Student: What are we starting from? The target is a bacterial RidA family protein, with this sequence: MKKWILLFVFLAGGLLVKGQEINTPKPVAPYSQSVMTNSGILFISGQIPINPKTKELVKGAIKAATKQVMENIGAILKKNSMDYSNIVKCTVFLTDIKDYSAVNEVYGSFFKGKYPAREAIQVVHLPLGAIIEISAIASK

The starting design is a 74-residue minibinder: SNLTEEEKRQYKALLRLMREYVKLSGQIKAATDGREKAALESDRAAAMFLIQYSMEGMSDDLVESVFRQFAAEQ

A model of the two together, with the target as the first chain:
């Protein structure tokens, strides 16, 4: 794993250009997809609407992007023997607050009965030009 | 030998992400606005994460074959 990342940075022109252009970013992203505490609290890193098979960003309508983000969260929950009912907190990041109602429609459809605590904020930029990102905290 | 459909998808996705990383690097180098440059650097970091994530699900042989193709393109 680590050797492949270092080789990629090298081949992408980071390490062999005569010292003068060694401005290669660190090759390893310094965060986990999720972290389970000893007490059973699962912290889920912010998910953007990346299709997990193609690794392509779902572009276009905010509802499709929100659905993909919620499904990505669901996949992480499932890997930890949890489901959406275990979510206690979400943080929603939007690039356009006008999307708020459309996001709520799709987001809300993933819960039955009780909703988690939540904040939603507008930000200037999300990774890869995503229009929505959602992080979550879940507990058994 | 012949790749499964999943292996073909993995090959294609990883190679695309590596190409995107290079494209973003060129855009960073060309950027003159600090906010634009910071956004591009954030995007490149996200691409690197996806490259790492993609490789975790791939055999070493498959990863090597992608790297050989990518190296030939540079």
């Amino acid at each position: 794993m680590k050797k492949w990342i270092l080789l990629f940075v090298f081949l992408a022109g980071g390490l062999l250009v005569k010292g003068q252009e060694i401005n290669t970013p660190k090759p390893v992203a310094p965060y986990s997809q999720s972290v389970m505490t000893n007490s059973g609290i699962l912290f889920i890193s912010g998910q953007i609407p990346i299709n997990p098979k193609t690794k392509e960003l779902v572009k276009g309508a905010i509802k499709a992007a929100t659905k993909q983000v919620m499904e990505n969260i669901g996949a992480i929950l499932k890997k930890n023997s949890m489901d959406y009912s275990n979510i206690v907190k979400c943080t929603v990041f939007l690039t356009d607050i006008k999307d708020y109602s459309a996001v709520n429609e799709v987001y809300g459809s993933f819960f039955k009965g009780k909703y988690p605590a939540r904040e939603a904020i507008q930000v200037v930029h999300l990774p890869l030009g995503a229009i929505i990102e959602i992080s979550a905290i879940a507990s058994k | 030998s012949n790749l499964t459909e999943e292996e073909k998808r993995q090959y294609k996705a990883l190679l695309r992400l590596m190409r995107e990383y290079v494209k973003l690097s060129g855009q960073i180098k060309a950027a003159t606005d600090g906010r634009e440059k910071a956004a591009l650097e954030s995007d490149r970091a996200a691409a690197m994460f996806l490259i790492q994530y993609s490789m975790e699900g791939m055999s070493d042989d498959l990863v090597e074959s992608v790297f050989r193709q990518f190296a030939a393109e540079q």

How does it sit on the target?

Tutor: Its three helices gather around a hydrophobic target helix bearing Trp4, Phe8 and Leu11. Binder helices 1 and 2 also reach the target's loops, around Tyr31, Lys55 and Leu128. All structures and binding outcomes here are predictions drawn from a modeled interface, with nothing measured.

Student: What does p.Tyr53Gln do to the starting design?

Tutor: Predicted binding is improved. Binder Tyr53, in helix 2, lies against target Lys55, whereas the smaller glutamine only grazes target Gln33. Binder Glu56 also loses its contact with target Met1. The contacts don't explain the gain, but Gln53 is carried forward.

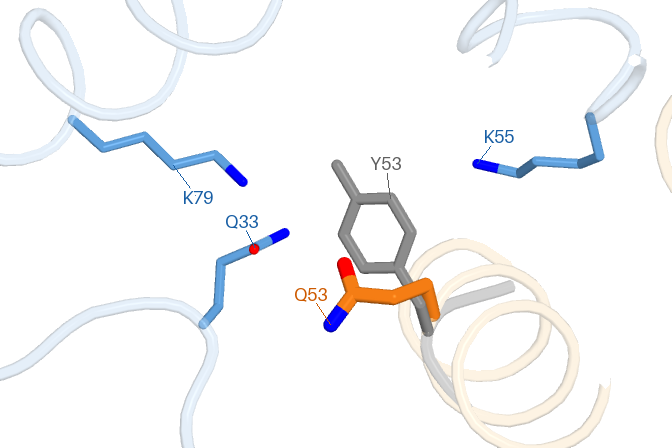
Close-up of p.Tyr53Gln, with the old side chain gray, the new one orange, and target Gln33, Lys55 and Lys79 blue. Dashes in these pictures mark polar contacts in a single prediction; the discussion ignores those that don't recur across predictions.

Student: How does p.Arg16Trp compare with the best design so far?

Tutor: Computed binding goes down sharply. From helix 1, binder Arg16 hydrogen-bonds to the backbone of target Thr54 and Lys55 and forms a salt bridge with target Glu56. With tryptophan, the binder cannot be placed reliably. A bulky, neutral ring probably cannot replace arginine's charge and multiple hydrogen-bond donors.

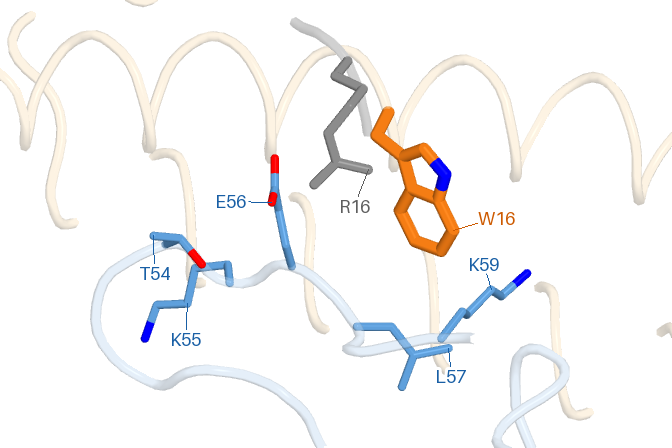
The p.Arg16Trp mutation beside target Thr54, Lys55 and Glu56.

Student: What about p.Glu56Lys, in binder helix 2?

Tutor: It is predicted to be deleterious. The glutamate has no steady partner at this stage, while lysine touches target Met1, and binder Gln52 gains a hydrogen bond to the backbone of target Pro27. These added contacts leave the decline unexplained, and the glutamate stays.

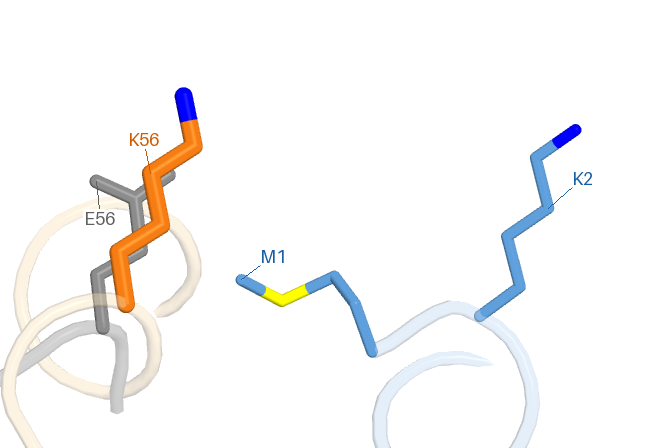
The site of p.Glu56Lys, with target Met1 and Lys2.

Student: And p.Phe49Gln?

Tutor: Predicted binding is essentially unchanged. Binder Phe49, in helix 2, rests on target Tyr31, and glutamine keeps that contact while also meeting target Ala29. An aromatic ring seems dispensable here. Neutral mutations are not carried forward, so Phe49 remains.

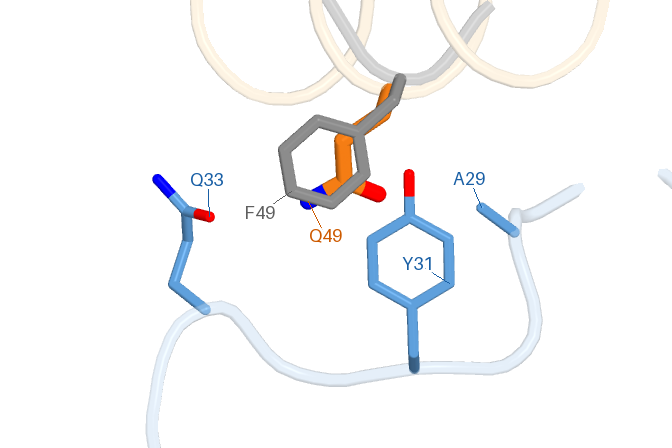
Target Ala29, Tyr31 and Gln33 around p.Phe49Gln.

Student: What happens with p.Gly57Glu?

Tutor: Computed binding goes up. Binder Gly57, late in helix 2, makes no stable contact with the target, but glutamate forms a salt bridge with target Lys55. Giving that lysine an oppositely charged partner probably accounts for the gain, even though binder Ala71 loses touch with target Leu11. Glu57 joins Gln53 in the best design so far.

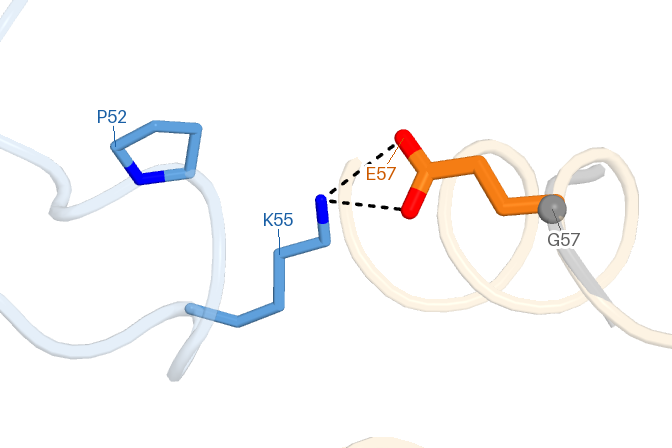
Close-up of p.Gly57Glu with target Pro52 and Lys55.

Student: How does p.Met48Leu fare?

Tutor: It is predicted to be neutral. Binder Met48, in helix 2, nestles against target Phe8 and Pro27. Leucine retains both and adds target Val28, so either hydrophobic side chain appears to suit this nonpolar patch.

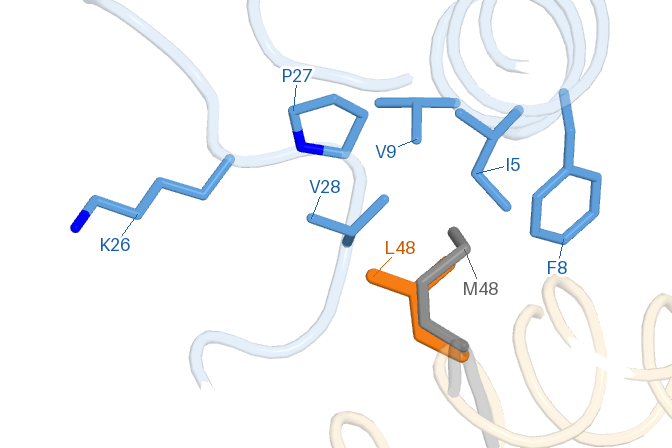
The p.Met48Leu mutation among target Phe8, Pro27 and Val28.

Student: What is the prediction for p.Asp43Tyr?

Tutor: It is computed to be strongly unfavorable. Binder Asp43, in helix 2, hydrogen-bonds to target His125 and to the backbone of target Leu128, a residue it also leans against. The tyrosine variant has no dependable bound model. A short carboxylate likely fits this loop in a way that a long aromatic side chain cannot, and Asp43 is kept.

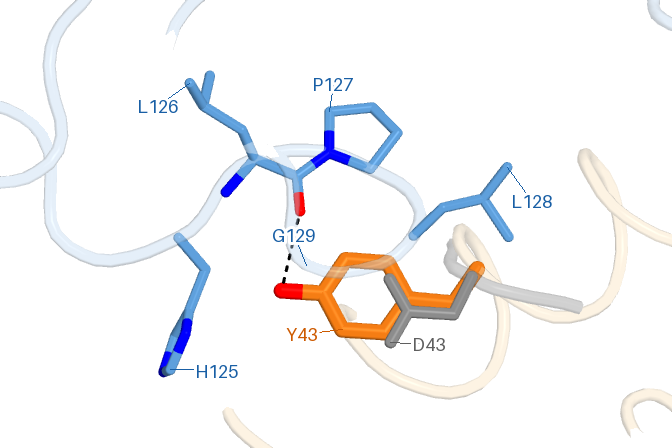
The site of p.Asp43Tyr, with target residues His125 through Gly129.

Student: And p.Ala13Asp, in helix 1?

Tutor: That variant underperforms in silico by a wide margin. Binder Ala13 sits against target Lys55, while aspartate contacts target Thr54 and brings its negative charge close to target Glu56. Repulsion is a plausible cause, perhaps along with crowding. The loop carries both charges, so an acid's exact position seems to matter.

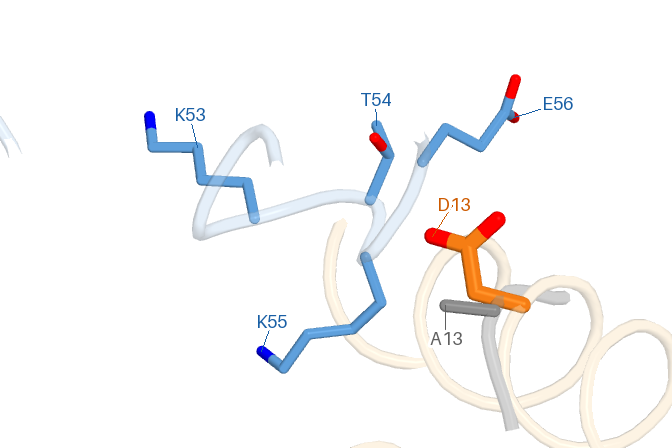
Target Lys53, Thr54, Lys55 and Glu56 around p.Ala13Asp.

Student: What does p.Arg9Ile do?

Tutor: It is predicted to be beneficial. Binder Arg9, in helix 1, lies against target Lys53, and isoleucine contacts both that lysine and target Thr54. The branched side chain may fit their carbon atoms better, and it removes a positive charge from beside a lysine. Ile9 is carried forward with Gln53 and Glu57.

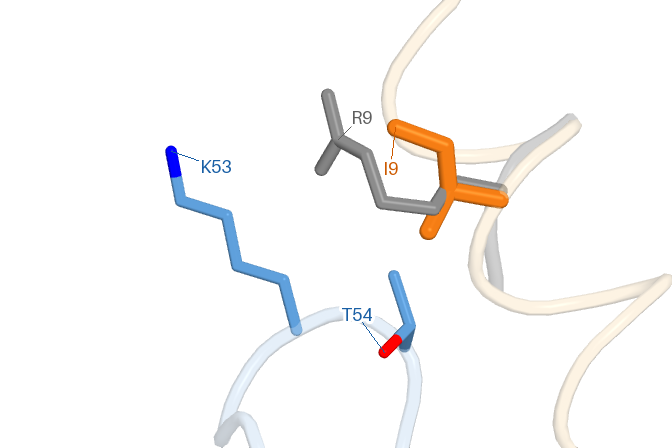
Close-up of p.Arg9Ile with target Lys53 and Thr54.

Student: How about p.Gln52Asp?

Tutor: Computed binding stays about level. Binder Gln52, in helix 2, touches target Ile5 and Val28 and hydrogen-bonds to the backbone of target Ala29. Aspartate instead forms a salt bridge with target Lys26. The pose also shifts, moving binder Met18 and Tyr21 from the target's Phe8 and Ala12 patch to its Phe10 and Leu11. One set of contacts seems to be traded for a comparable one.

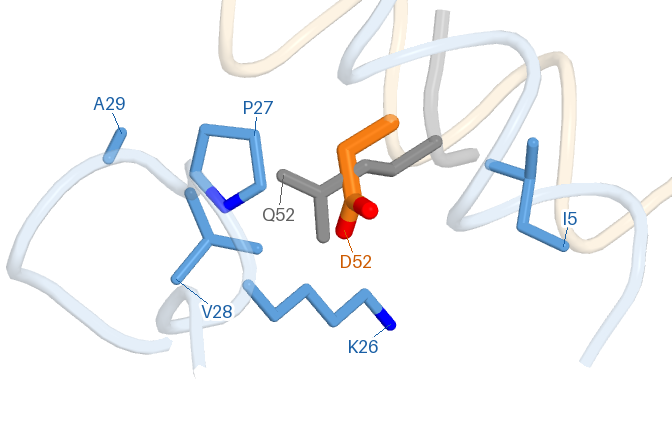
The p.Gln52Asp mutation with target Ile5, Lys26, Val28 and Ala29.

Student: What comes of p.Glu20Leu?

Tutor: This mutation is predicted to be neutral. Binder Glu20, in helix 1, has no consistent target partner, and leucine merely brushes target Leu128. Binder Phe67 picks up a contact with target Leu11, but position 20 itself may be too peripheral for a hydrophobic side chain to help.

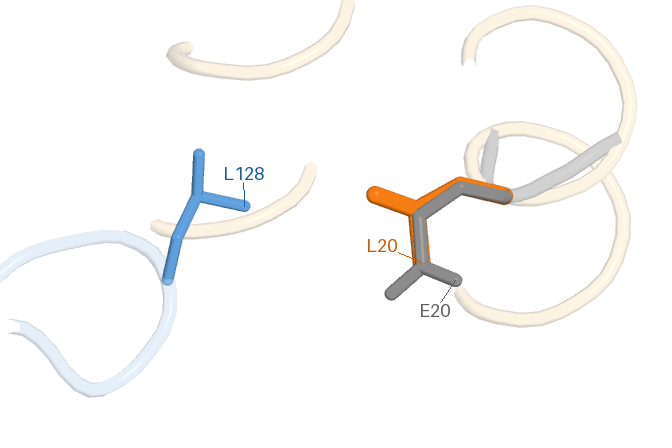
The site of p.Glu20Leu, with target Leu128.

Student: And p.Phe49Tyr?

Tutor: It performs about as well in silico as the best design so far. Either ring lies against target Ala29, Tyr31 and Gln33, and the added hydroxyl finds no new partner. Together with the glutamine variant, this suggests that binder position 49 tolerates some polarity.

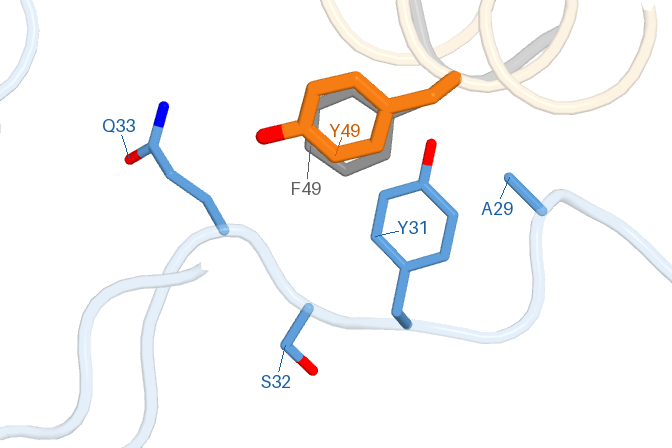
Target Ala29, Tyr31, Ser32 and Gln33 around p.Phe49Tyr.

Student: What about p.Asp60Trp, in helix 3?

Tutor: Predicted binding is much the same. Binder Asp60 only skims target Met1 and Trp4, while tryptophan settles against target Lys2, Lys3 and Leu6. The binder shifts, and its Met18 and Tyr21 change partners as they do with p.Gln52Asp. Whatever the large ring gains may be offset by that rearrangement.

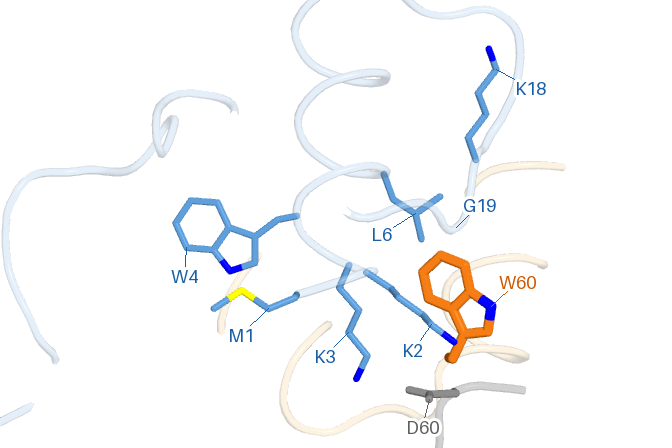
Close-up of p.Asp60Trp with target Met1, Lys2, Lys3, Trp4 and Leu6.

Student: What happens with p.Glu57Gly?

Tutor: Computed binding goes down. Returning to glycine removes the salt bridge to target Lys55, and a new hydrogen bond from binder Asp60 to target Trp4 apparently does not compensate. This supports the value of the charge pair, though glycine also tends to destabilize helices. Glu57 stays.

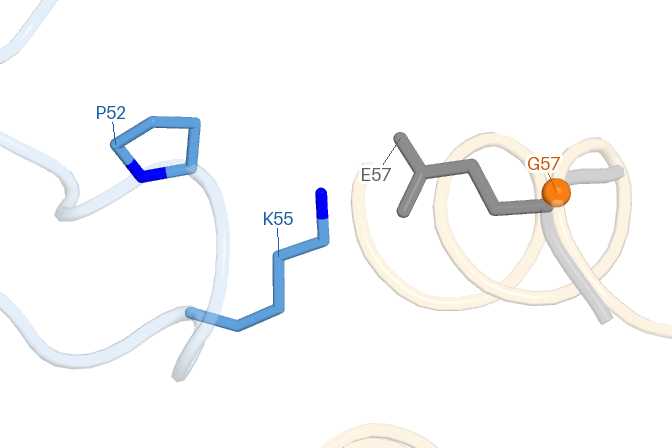
The p.Glu57Gly mutation beside target Pro52 and Lys55.

Student: How does p.Ser54Ala do?

Tutor: Computed binding holds steady. Serine and alanine at this helix 2 position both make only glancing contact with target Lys55, so the hydroxyl seems to contribute little.

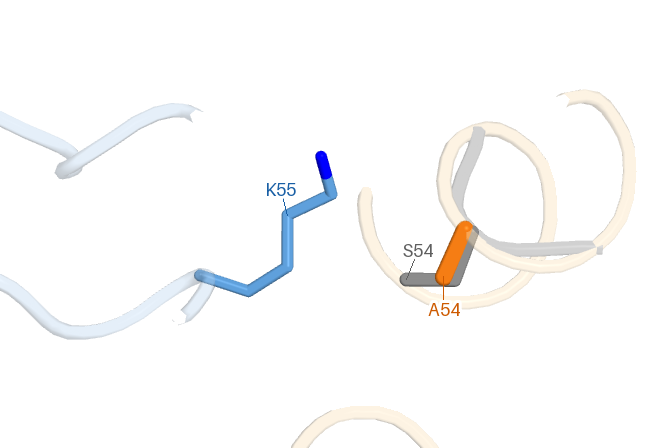
The site of p.Ser54Ala, with target Lys55.

Student: And p.Gln52Met?

Tutor: It is predicted to be neutral. Methionine keeps the contact with target Ile5, exchanges target Val28 for Pro27, and gives up the hydrogen bond to the backbone of target Ala29. Since aspartate also loses that bond without a clear cost, it appears replaceable.

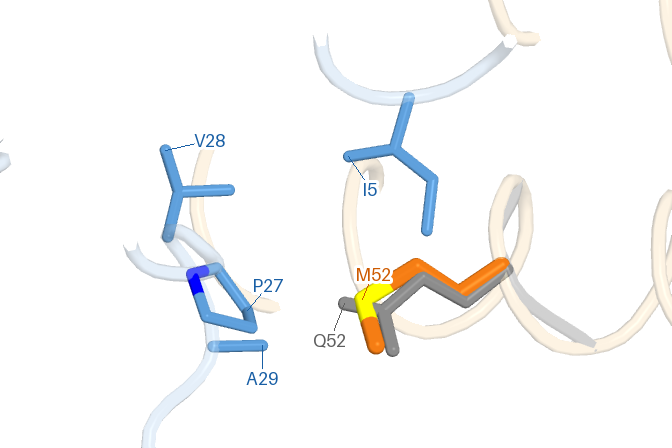
Target Ile5, Pro27, Val28 and Ala29 around p.Gln52Met.

Student: What does p.Tyr21Met do?

Tutor: Predicted binding is about unchanged. Binder Tyr21, in helix 1, rests on target Phe8 and Ala12, whereas methionine makes no lasting contact. Binder Val22, Gln52 and Phe67 also lose contacts with target Ala12, Ile5 and Leu7, respectively. Why these losses cost so little is not clear from the contacts.

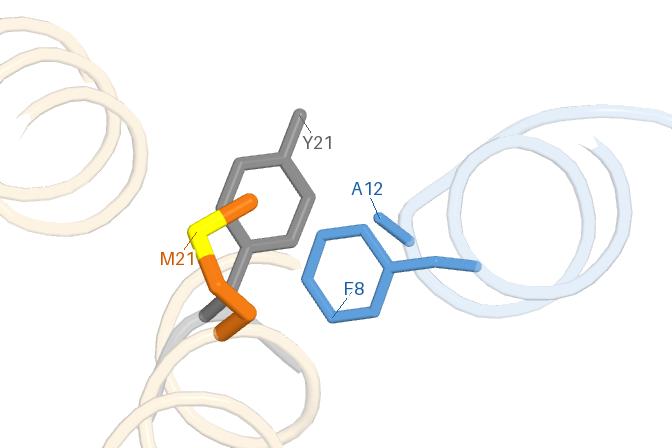
Close-up of p.Tyr21Met with target Phe8 and Ala12.

Student: How about p.Glu57Lys?

Tutor: Predicted binding is greatly reduced. The salt bridge to target Lys55 disappears, and the new lysine finds no steady partner. Elsewhere, binder Asp60 gains a salt bridge with target Lys3 and a hydrogen bond to target Trp4, and binder Phe67 meets target Leu11, without rescuing the variant. Glutamate ranks above glycine and lysine below it, which fits attraction to target Lys55 turning into repulsion.

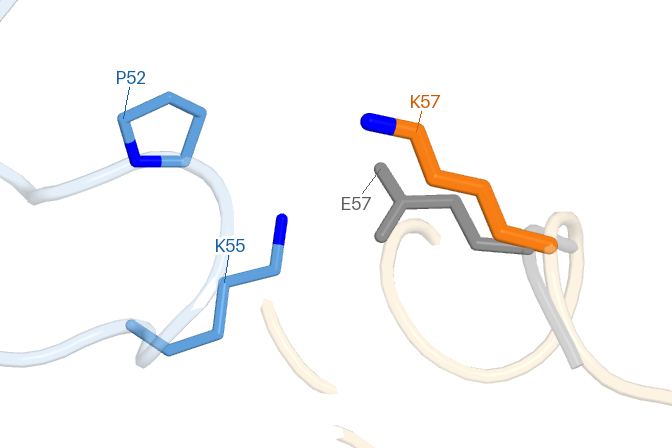
The p.Glu57Lys mutation with target Pro52 and Lys55.

Student: Which design ranks best overall?

Tutor: The one carrying p.Arg9Ile/p.Tyr53Gln/p.Gly57Glu. It far outperforms the starting design in silico, and its interface is modeled with confidence. Its sequence is: SNLTEEEKIQYKALLRLMREYVKLSGQIKAATDGREKAALESDRAAAMFLIQQSMEEMSDDLVESVFRQFAAEQ

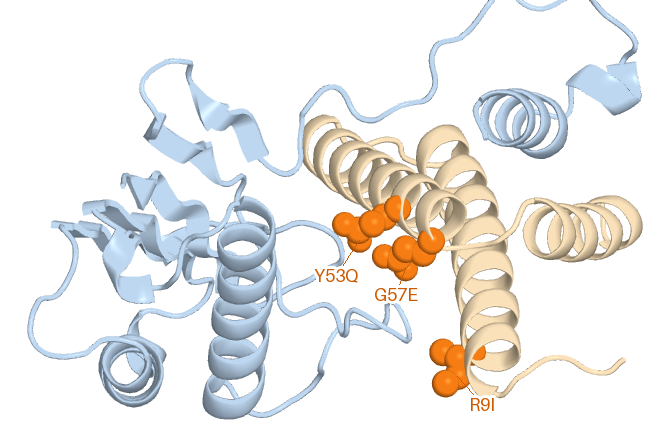
The whole final complex, with the target pale blue, the binder pale orange, and the side chains that differ from the start as orange spheres.

Student: So what does this target want from a binder?

Tutor: The predictions favor a close chemical match to its loops. Along target Lys53 to Glu56, that means a hydrophobic isoleucine at binder position 9, a small, uncharged alanine at 13, an arginine at 16 to bond with the backbone, and a glutamate at 57 to pair with target Lys55. Glutamine is preferred to tyrosine at binder position 53. At target His125 and Leu128, they favor a short hydrogen-bond acceptor, binder Asp43.

The target's hydrophobic helix is covered by nonpolar binder residues, including Met18, Ile51, Met55, Phe67 and Phe70, though no variant tests those five. Binder positions 20, 21, 48, 49, 52, 54 and 60 accept the substitutions tried with no clear predicted gain. The changes to avoid, according to the predictions, are bulky aromatics at binder positions 16 and 43, an acid at 13, lysine at 56 or 57, and glycine at 57.